Biochemist: A proline ringed by the antibody's aromatic side chains marks this site on the bacterial addiction module toxin RelE.

The target sequence is: MPLHIVRKLQAWIDDVEDVGLSEVRKIPGYHDEPLKGNRTGQRSIRLSKAYRAIYIIDQEGTIEIVKLLEISKHGY

The starting Fv is: VH: QVQLVQSGAEVKKPGASVKVSCKGSGYTFTDYVMHWVRQAPGQRLEWIGEIFTDAGYTKYNQKFKGRVTLTVDISASTAYMELSSLRSEDTAVYYCARTDFDDFYYLDIWGQGTLVTVSS VL: DVVMTQSPLSLPVTPGEPASISCRSSQSLDRVRLSNGLNWYLQKPGQSPQLLIYGVSNRASGVPDRFSGSGSGTDFTLKISRVEAEDVGVYYCMQSNLYPYTFGQGTKVEIK

Predicted structure:
């Protein structure tokens, strides 16, 4: 995992801690979107063109990073 | 050479809908978010919304939510904006413009604009 | 929504003289972890907008160095050190820190 991707994920986590998820979703740079199909109920943020973090929100409102993905040039 | 080329001018009556196209060329279409912005005569620029060209996820300015639909056809490298229930105040030039997913702070390339005239 | 307010709205200039355009946001655009999304566009007569400055002070590709941007917080400035005839048009500031993206009213720069 490239260092700049780890740093961007940590920045997102820190922003969520500072202002809350609803406010962070107003920030364009993270591209927060719901997932479908096998991952219904999960969400992703974009860390770069090539990397995403998939997360969930539990019943207590806690954010859990489920997976870090590298997206290939040939698709998802 | 990067280009965004929009469909031609439209004249519509109140209550109708309009669909404007924006074809990207000279770049990888799915590397960029497509935005729509309008400018009524003598007015400031107004952001309508954006579409993530790879996944189809949309974000709309709340002012237009319910009347606007953004779509893409990846195979044609083309984005579409449809605005329904047109009124005279929707008369404007409509622009598409793109941002890089990784450098998401500015609209770097704009289409030539499409004049939509709504008159009774 | 973040309201962007420009001044002046009309700016007649003599060629070769400097020009300065102010943009004020209704809330601070300073951010700890992301670049400030304060950008400047020029719309020349009969054309679509073109990017001049992004991230407060960065010139877009091909933009002459007579254009410069500065500012922080709620107050931002675009300066043209020596106005040329091709610089006429309407200048807009835009913020992209928060949805929805919002533009200033525009400043019409014209030769007097």
């Amino acid at each position: 995992m490239p260092l700049h991707i780890v740093r961007k994920l940590q920045a997102w986590i820190d922003d969520v801690e500072d202002v809350g998820l609803s406010e962070v979703r107003k920030i364009p740079g993270y591209h927060d979107e719901p997932l479908k199909g096998n991952r219904t109920g999960q969400r992703s943020i974009r860390l770069s063109k090539a990397y995403r973090a998939i997360y969930i929100i539990d019943q207590e409102g806690t954010i859990e990073i489920v997976k870090l993905l590298e997206i290939s040039k040939h698709g998802y | 050479q990067v280009q965004l080329v929009q469909s031609g001018a439209e004249v519509k009556k109140p209550g109708a809908s309009v669909k404007v196209s924006c074809k990207g060329s000279g770049y990888t279409f799915t590397d960029y978010v497509m935005h729509w912005v309008r400018q009524a005569p003598g007015q400031r620029l107004e952001w309508i919304g954006e579409i993530f060209t790879d996944a189809g996820y949309t974000k709309y300015n709340q002012k237009f939510k319910g009347r606007v639909t953004l779509t893409v056809d990846i195979s044609a490298s083309t984005a579409y904006m449809e605005l329904s229930s047109l009124r005279s105040e929707d008369t404007a030039v409509y622009y598409c413009a793109r941002t890089d997913f990784d450098d998401f702070y500015y609209l770097d390339i704009w289409g030539q604009g499409t004049l939509v005239t709504v008159s009774s | 929504d973040v309201v962007m307010t420009q001044s002046p709205l009309s700016l007649p200039v003599t060629p070769g003289e400097p020009a300065s355009i102010s943009c004020r946001s209704s809330q601070s655009l300073d951010r700890v972890r992301l670049s400030n999304g304060l950008n400047w566009y020029l719309q020349k007569p009969g054309q679509s907008p073109q990017l001049l400055i992004y991230g407060v002070s960065n010139r877009a590709s091909g933009v002459p160095d007579r254009f410069s941007g500065s500012g922080s917080g709620t107050d931002f400035t675009l300066k043209i050190s020596r106005v040329e005839a091709e610089d006429v048009g309407v200048y807009y500031c835009m913020q992209s820190n928060l949805y929805p993206y919002t533009f200033g009213q525009g400043t019409k720069v014209e030769i007097k």

Structural biologist: That is target Pro28, with each chain numbered sequentially. All structures and binding effects here are computed from a model's assessment of the interface, not measured.

Biochemist: VL Ser96 only grazes that proline. Is S96E expected to keep, gain or lose binding?

Structural biologist: Likely to lose it. No reliable pose emerges; perhaps a larger, charged side chain fits poorly here.

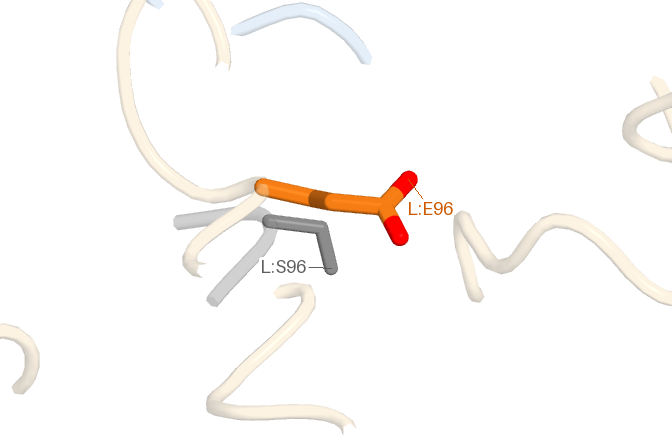
VL S96E, with the old side chain gray and the new orange; target residues, blue in close-ups, are too distant to appear. These views use one predicted model apiece and draw its polar contacts as dashes; only those that persist from model to model count as bonds in the text.

Biochemist: VL Tyr99 lies against target Lys26, Ile27 and Pro28, with a backbone-to-backbone hydrogen bond to Lys26. Would Y99S be a gain or a loss?

Structural biologist: A predicted loss, with an uncertain pose. Serine probably cannot cover the surface the ring does.

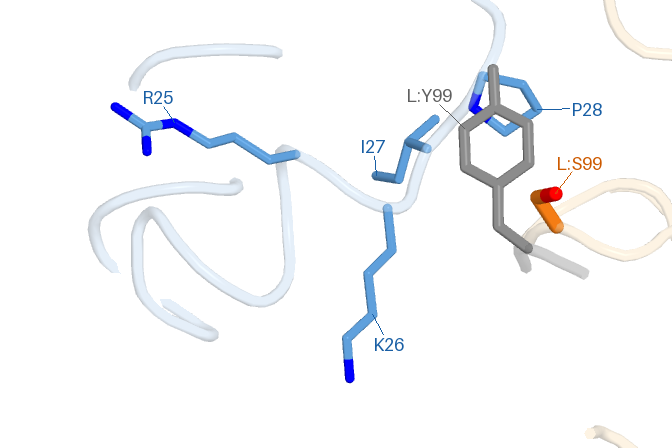
VL Y99S beside target Arg25, Lys26, Ile27 and Pro28.

Biochemist: VL Val32 has no consistent target contact. Would V32F bind more weakly or more strongly?

Structural biologist: More strongly, the model predicts, so this becomes the parent sequence. Phenylalanine reaches target Asp15, Val19 and Ile27, plausibly covering a hydrophobic patch. VL Arg31 also gains a salt bridge to target Glu23, and the VL Arg33 backbone a hydrogen bond to target Asp15.

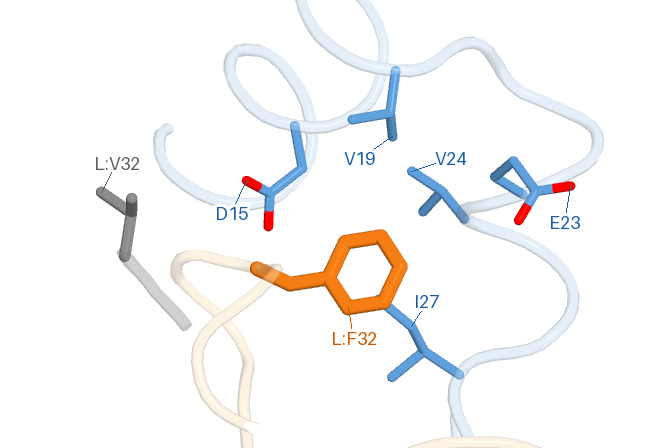
VL V32F near target Asp15, Val19 and Ile27, with the old binder laid onto the new pose.

Biochemist: VL Tyr99 now also hydrogen-bonds to the target Gly29 backbone. Should Y99H keep, gain or lose binding?

Structural biologist: It is expected to lose binding. Histidine retains the backbone bond to target Lys26 and touches Pro28, but gives up the Lys26 and Ile27 packing and the Gly29 bond, probably because it is shorter.

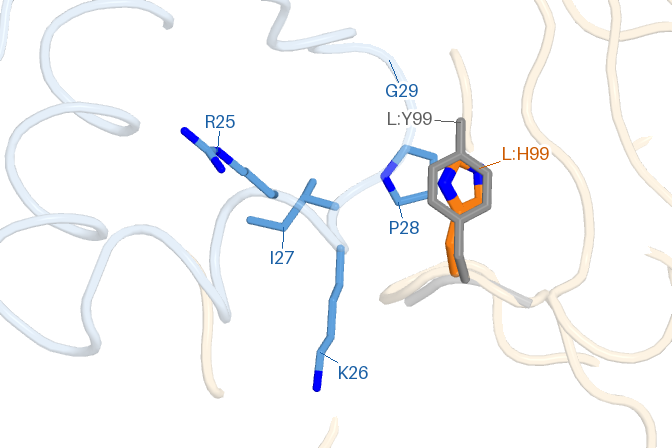
VL Y99H beside target Arg25 through Gly29.

Biochemist: Would VL Y99F, removing only that tyrosine's hydroxyl, be a gain or a loss?

Structural biologist: A large predicted loss, without a dependable pose. That suggests the hydroxyl's bond to target Gly29 matters.

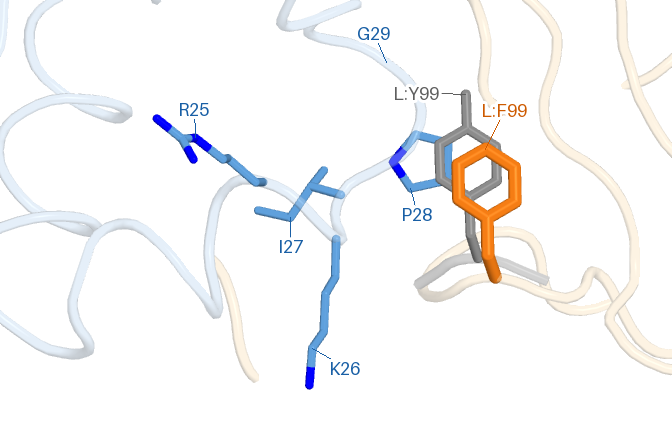
VL Y99F beside target Arg25 through Gly29.

Biochemist: VH Phe52 rests against target His31. Would F52H bind more weakly than the parent sequence, or more strongly?

Structural biologist: Probably neither; they are computed to be roughly equal, so phenylalanine stays. Histidine also meets target His31, so either ring seems to serve. A new salt bridge from VL Arg33 to target Asp14 brings no evident benefit.

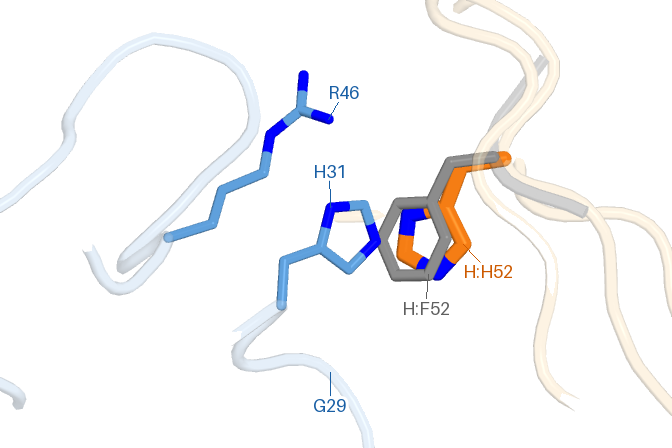
VH F52H near target Gly29, His31 and Arg46.

Biochemist: VH Phe101 lies along target Arg46 and Lys49. Is F101E expected to keep, gain or lose binding?

Structural biologist: Likely to keep it, and the parent sequence stands. Glutamate forms a salt bridge with Arg46, touches Lys49 and hydrogen-bonds to its backbone. Losses elsewhere may offset this: VH Phe52, VL Phe32 and VL Leu34 release target His31, Val19 and Tyr30, respectively.

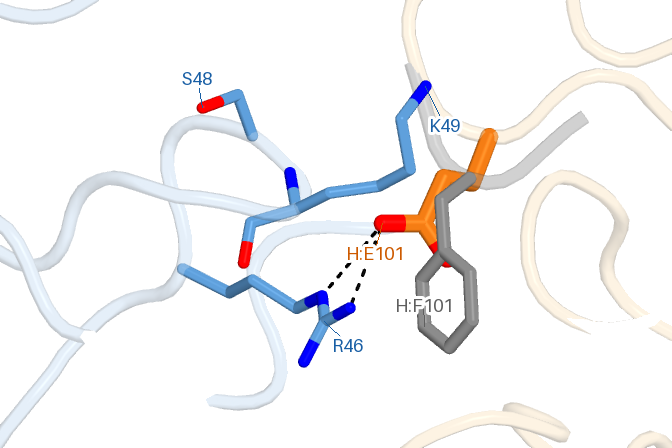
VH F101E near target Arg46, Ser48 and Lys49.

Biochemist: Back at VL Ser96, which skims target Pro28, would S96V be a gain or a loss?

Structural biologist: A loss, as modelled. Valine also hardly reaches Pro28, while VL Phe32 picks up target Glu23. The contacts don't explain the decline.

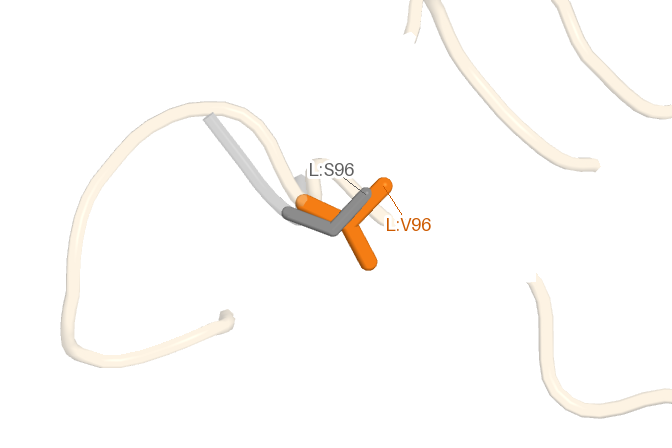
VL S96V, with no target residue close enough to draw.

Biochemist: VL Arg31 pairs with target Glu23. Would R31Y make binding weaker or stronger?

Structural biologist: Weaker, by prediction. Tyrosine leans on target Val19 instead, which apparently does not repay the lost salt bridge.

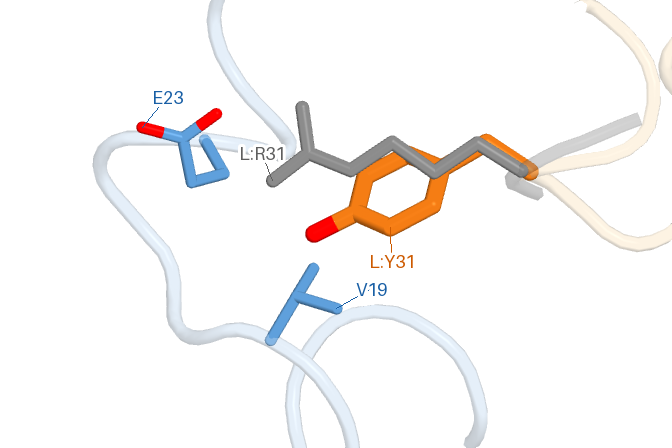
VL R31Y near target Val19 and Glu23.

Biochemist: VL Phe32 covers target Asp15, Val19 and Ile27. Should F32P keep, gain or lose binding?

Structural biologist: It is expected to lose binding. Proline merely brushes Asp15, and the bonds from VL Arg31 to target Glu23 and VL Arg33 to target Asp15 disappear. Like valine, it seems too small to span the patch.

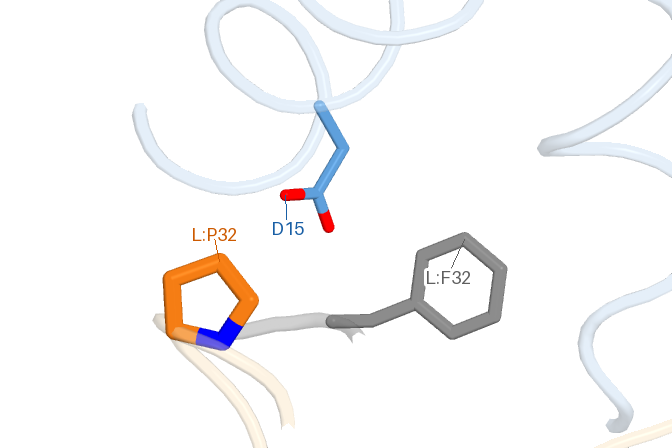
VL F32P near target Asp15, with the old binder laid onto the new pose.

Biochemist: Would VL Y99V, replacing the ring lying across target Lys26 to Pro28, be a gain or a loss?

Structural biologist: A large computed loss, leaving the pose unresolved. Valine presumably lacks both the reach and the polar tip needed.

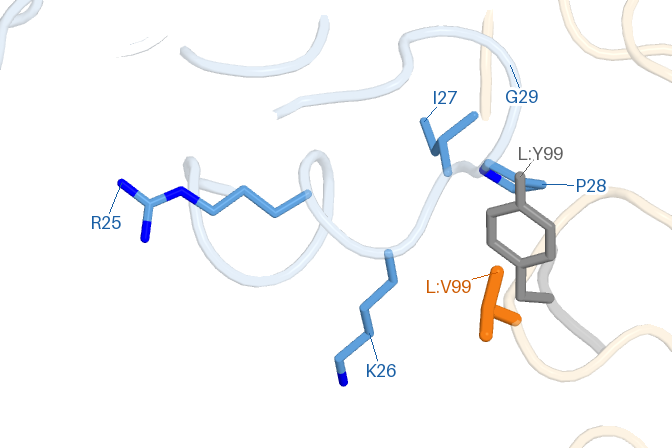
VL Y99V beside target Arg25 through Gly29.

Biochemist: With a longer side chain at that spot, would VL Y99M be weaker or stronger than the parent sequence?

Structural biologist: Far weaker, the model says, and it cannot place the binder reliably. Hydrophobic length alone seems insufficient.

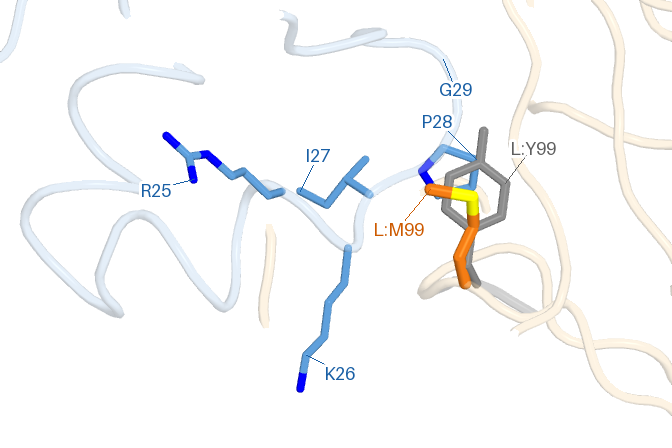
VL Y99M beside target Arg25 through Gly29.

Biochemist: VL Leu34 nestles among target Lys8, Ala11, Trp12 and Tyr30, its backbone hydrogen-bonded to Asp15. Is L34G expected to keep, gain or lose binding?

Structural biologist: Likely to lose a great deal. No convincing pose remains. Glycine removes the hydrophobic side chain and may also loosen the loop.

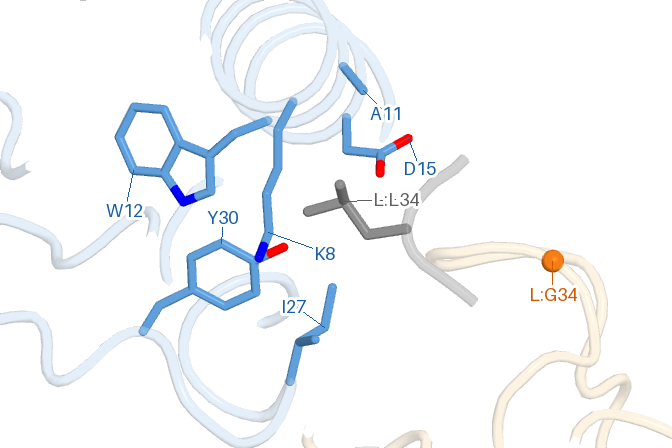
VL L34G laid onto the earlier pose, near target Lys8, Ala11, Trp12 and Tyr30.

Biochemist: VL Y99K replaces the tyrosine bonded to target Gly29 with another hydrogen-bond donor. Gain or loss?

Structural biologist: A large predicted loss, again without a trustworthy pose. A flexible, charged donor probably cannot imitate a hydroxyl held on a rigid ring.

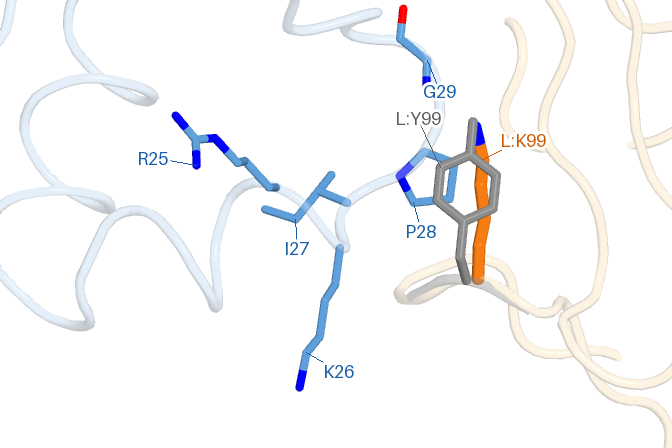
VL Y99K laid onto the earlier pose, beside target Arg25 through Gly29.

Biochemist: VH F52S removes the ring resting on target His31. Weaker or stronger?

Structural biologist: Stronger, by prediction, and the substitution joins the parent sequence. Serine only brushes target Glu33, while VH Tyr105 gains contact with target Gly29. A small residue may let neighbouring loops settle better than either ring allows.

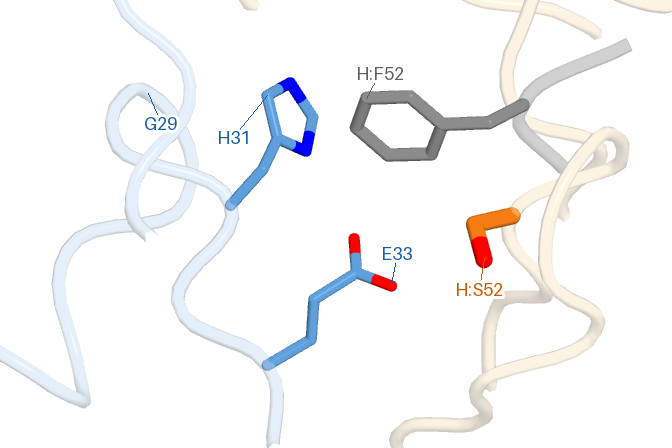
VH F52S near target Gly29, His31 and Glu33.

Biochemist: Given that serine's light touch on target Glu33, should VH S52R keep, gain or lose binding?

Structural biologist: It is expected to lose binding. Arginine forms a salt bridge with target Glu33, touches His31 and hydrogen-bonds to the His31 and Asp32 backbones. However, VH Phe104 replaces VH Tyr105 against target Gly29. The bulk may cost more than the new bonds return.

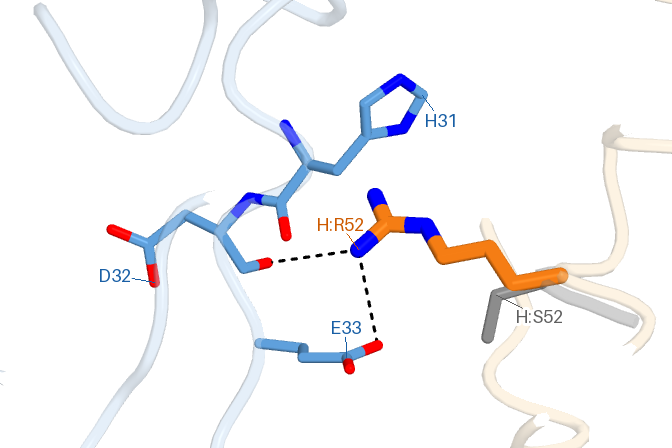
VH S52R near target His31, Asp32 and Glu33.

Biochemist: VL Tyr101 sits against target Pro28. Would Y101L be a gain or a loss?

Structural biologist: A predicted gain, and it is carried forward. Leucine still meets Pro28, while VH Asp102 loses its hydrogen bond to the target Lys49 backbone. A compact aliphatic group may suit the proline, but the contacts leave this trial unexplained.

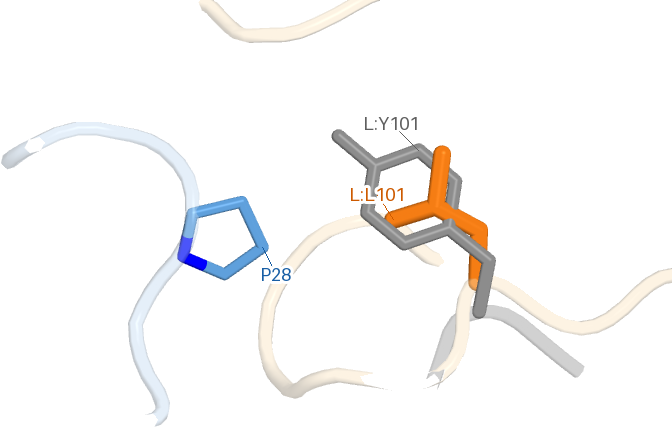
VL Y101L beside target Pro28.

Biochemist: Which design is best overall?

Structural biologist: The one combining VH F52S with VL V32F/Y101L. Its predicted binding is far better than the start's, with moderate confidence in the modelled interface.

Its sequence is: VH: QVQLVQSGAEVKKPGASVKVSCKGSGYTFTDYVMHWVRQAPGQRLEWIGEISTDAGYTKYNQKFKGRVTLTVDISASTAYMELSSLRSEDTAVYYCARTDFDDFYYLDIWGQGTLVTVSS VL: DVVMTQSPLSLPVTPGEPASISCRSSQSLDRFRLSNGLNWYLQKPGQSPQLLIYGVSNRASGVPDRFSGSGSGTDFTLKISRVEAEDVGVYYCMQSNLYPLTFGQGTKVEIK

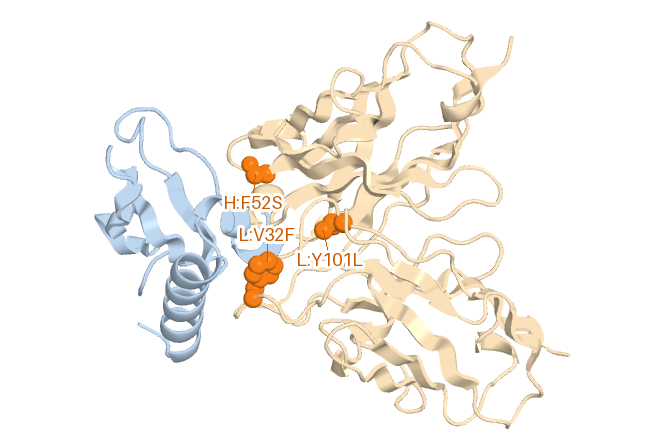
The final complex, with the target pale blue, the binder pale orange and side chains differing from the start as orange spheres.

Biochemist: So what does this target want from a binder?

Structural biologist: The predictions favor an interface anchored by VL. They call for tyrosine at VL 99, along target Lys26 to Pro28, and prefer leucine to tyrosine at VL 101. Phenylalanine at VL 32 covers target Val19 and Ile27, leucine at VL 34 meets target Lys8 and Tyr30, and arginine at VL 31 pairs with target Glu23.

In VH, they favor a small serine at 52, which hydrogen-bonds to target Glu33 in the final model, while 101 accepts phenylalanine or glutamate. VH Asp54 pairs with target Arg46 and Arg52, VH Asp100 with target Lys49, and VL Arg33 with target Asp18, though no trial tests these.

The predictions argue against replacing VL Tyr99, even with phenylalanine, shrinking VL Phe32 or Leu34, enlarging VL Ser96, or placing arginine at VH 52, however attractive its extra contacts look.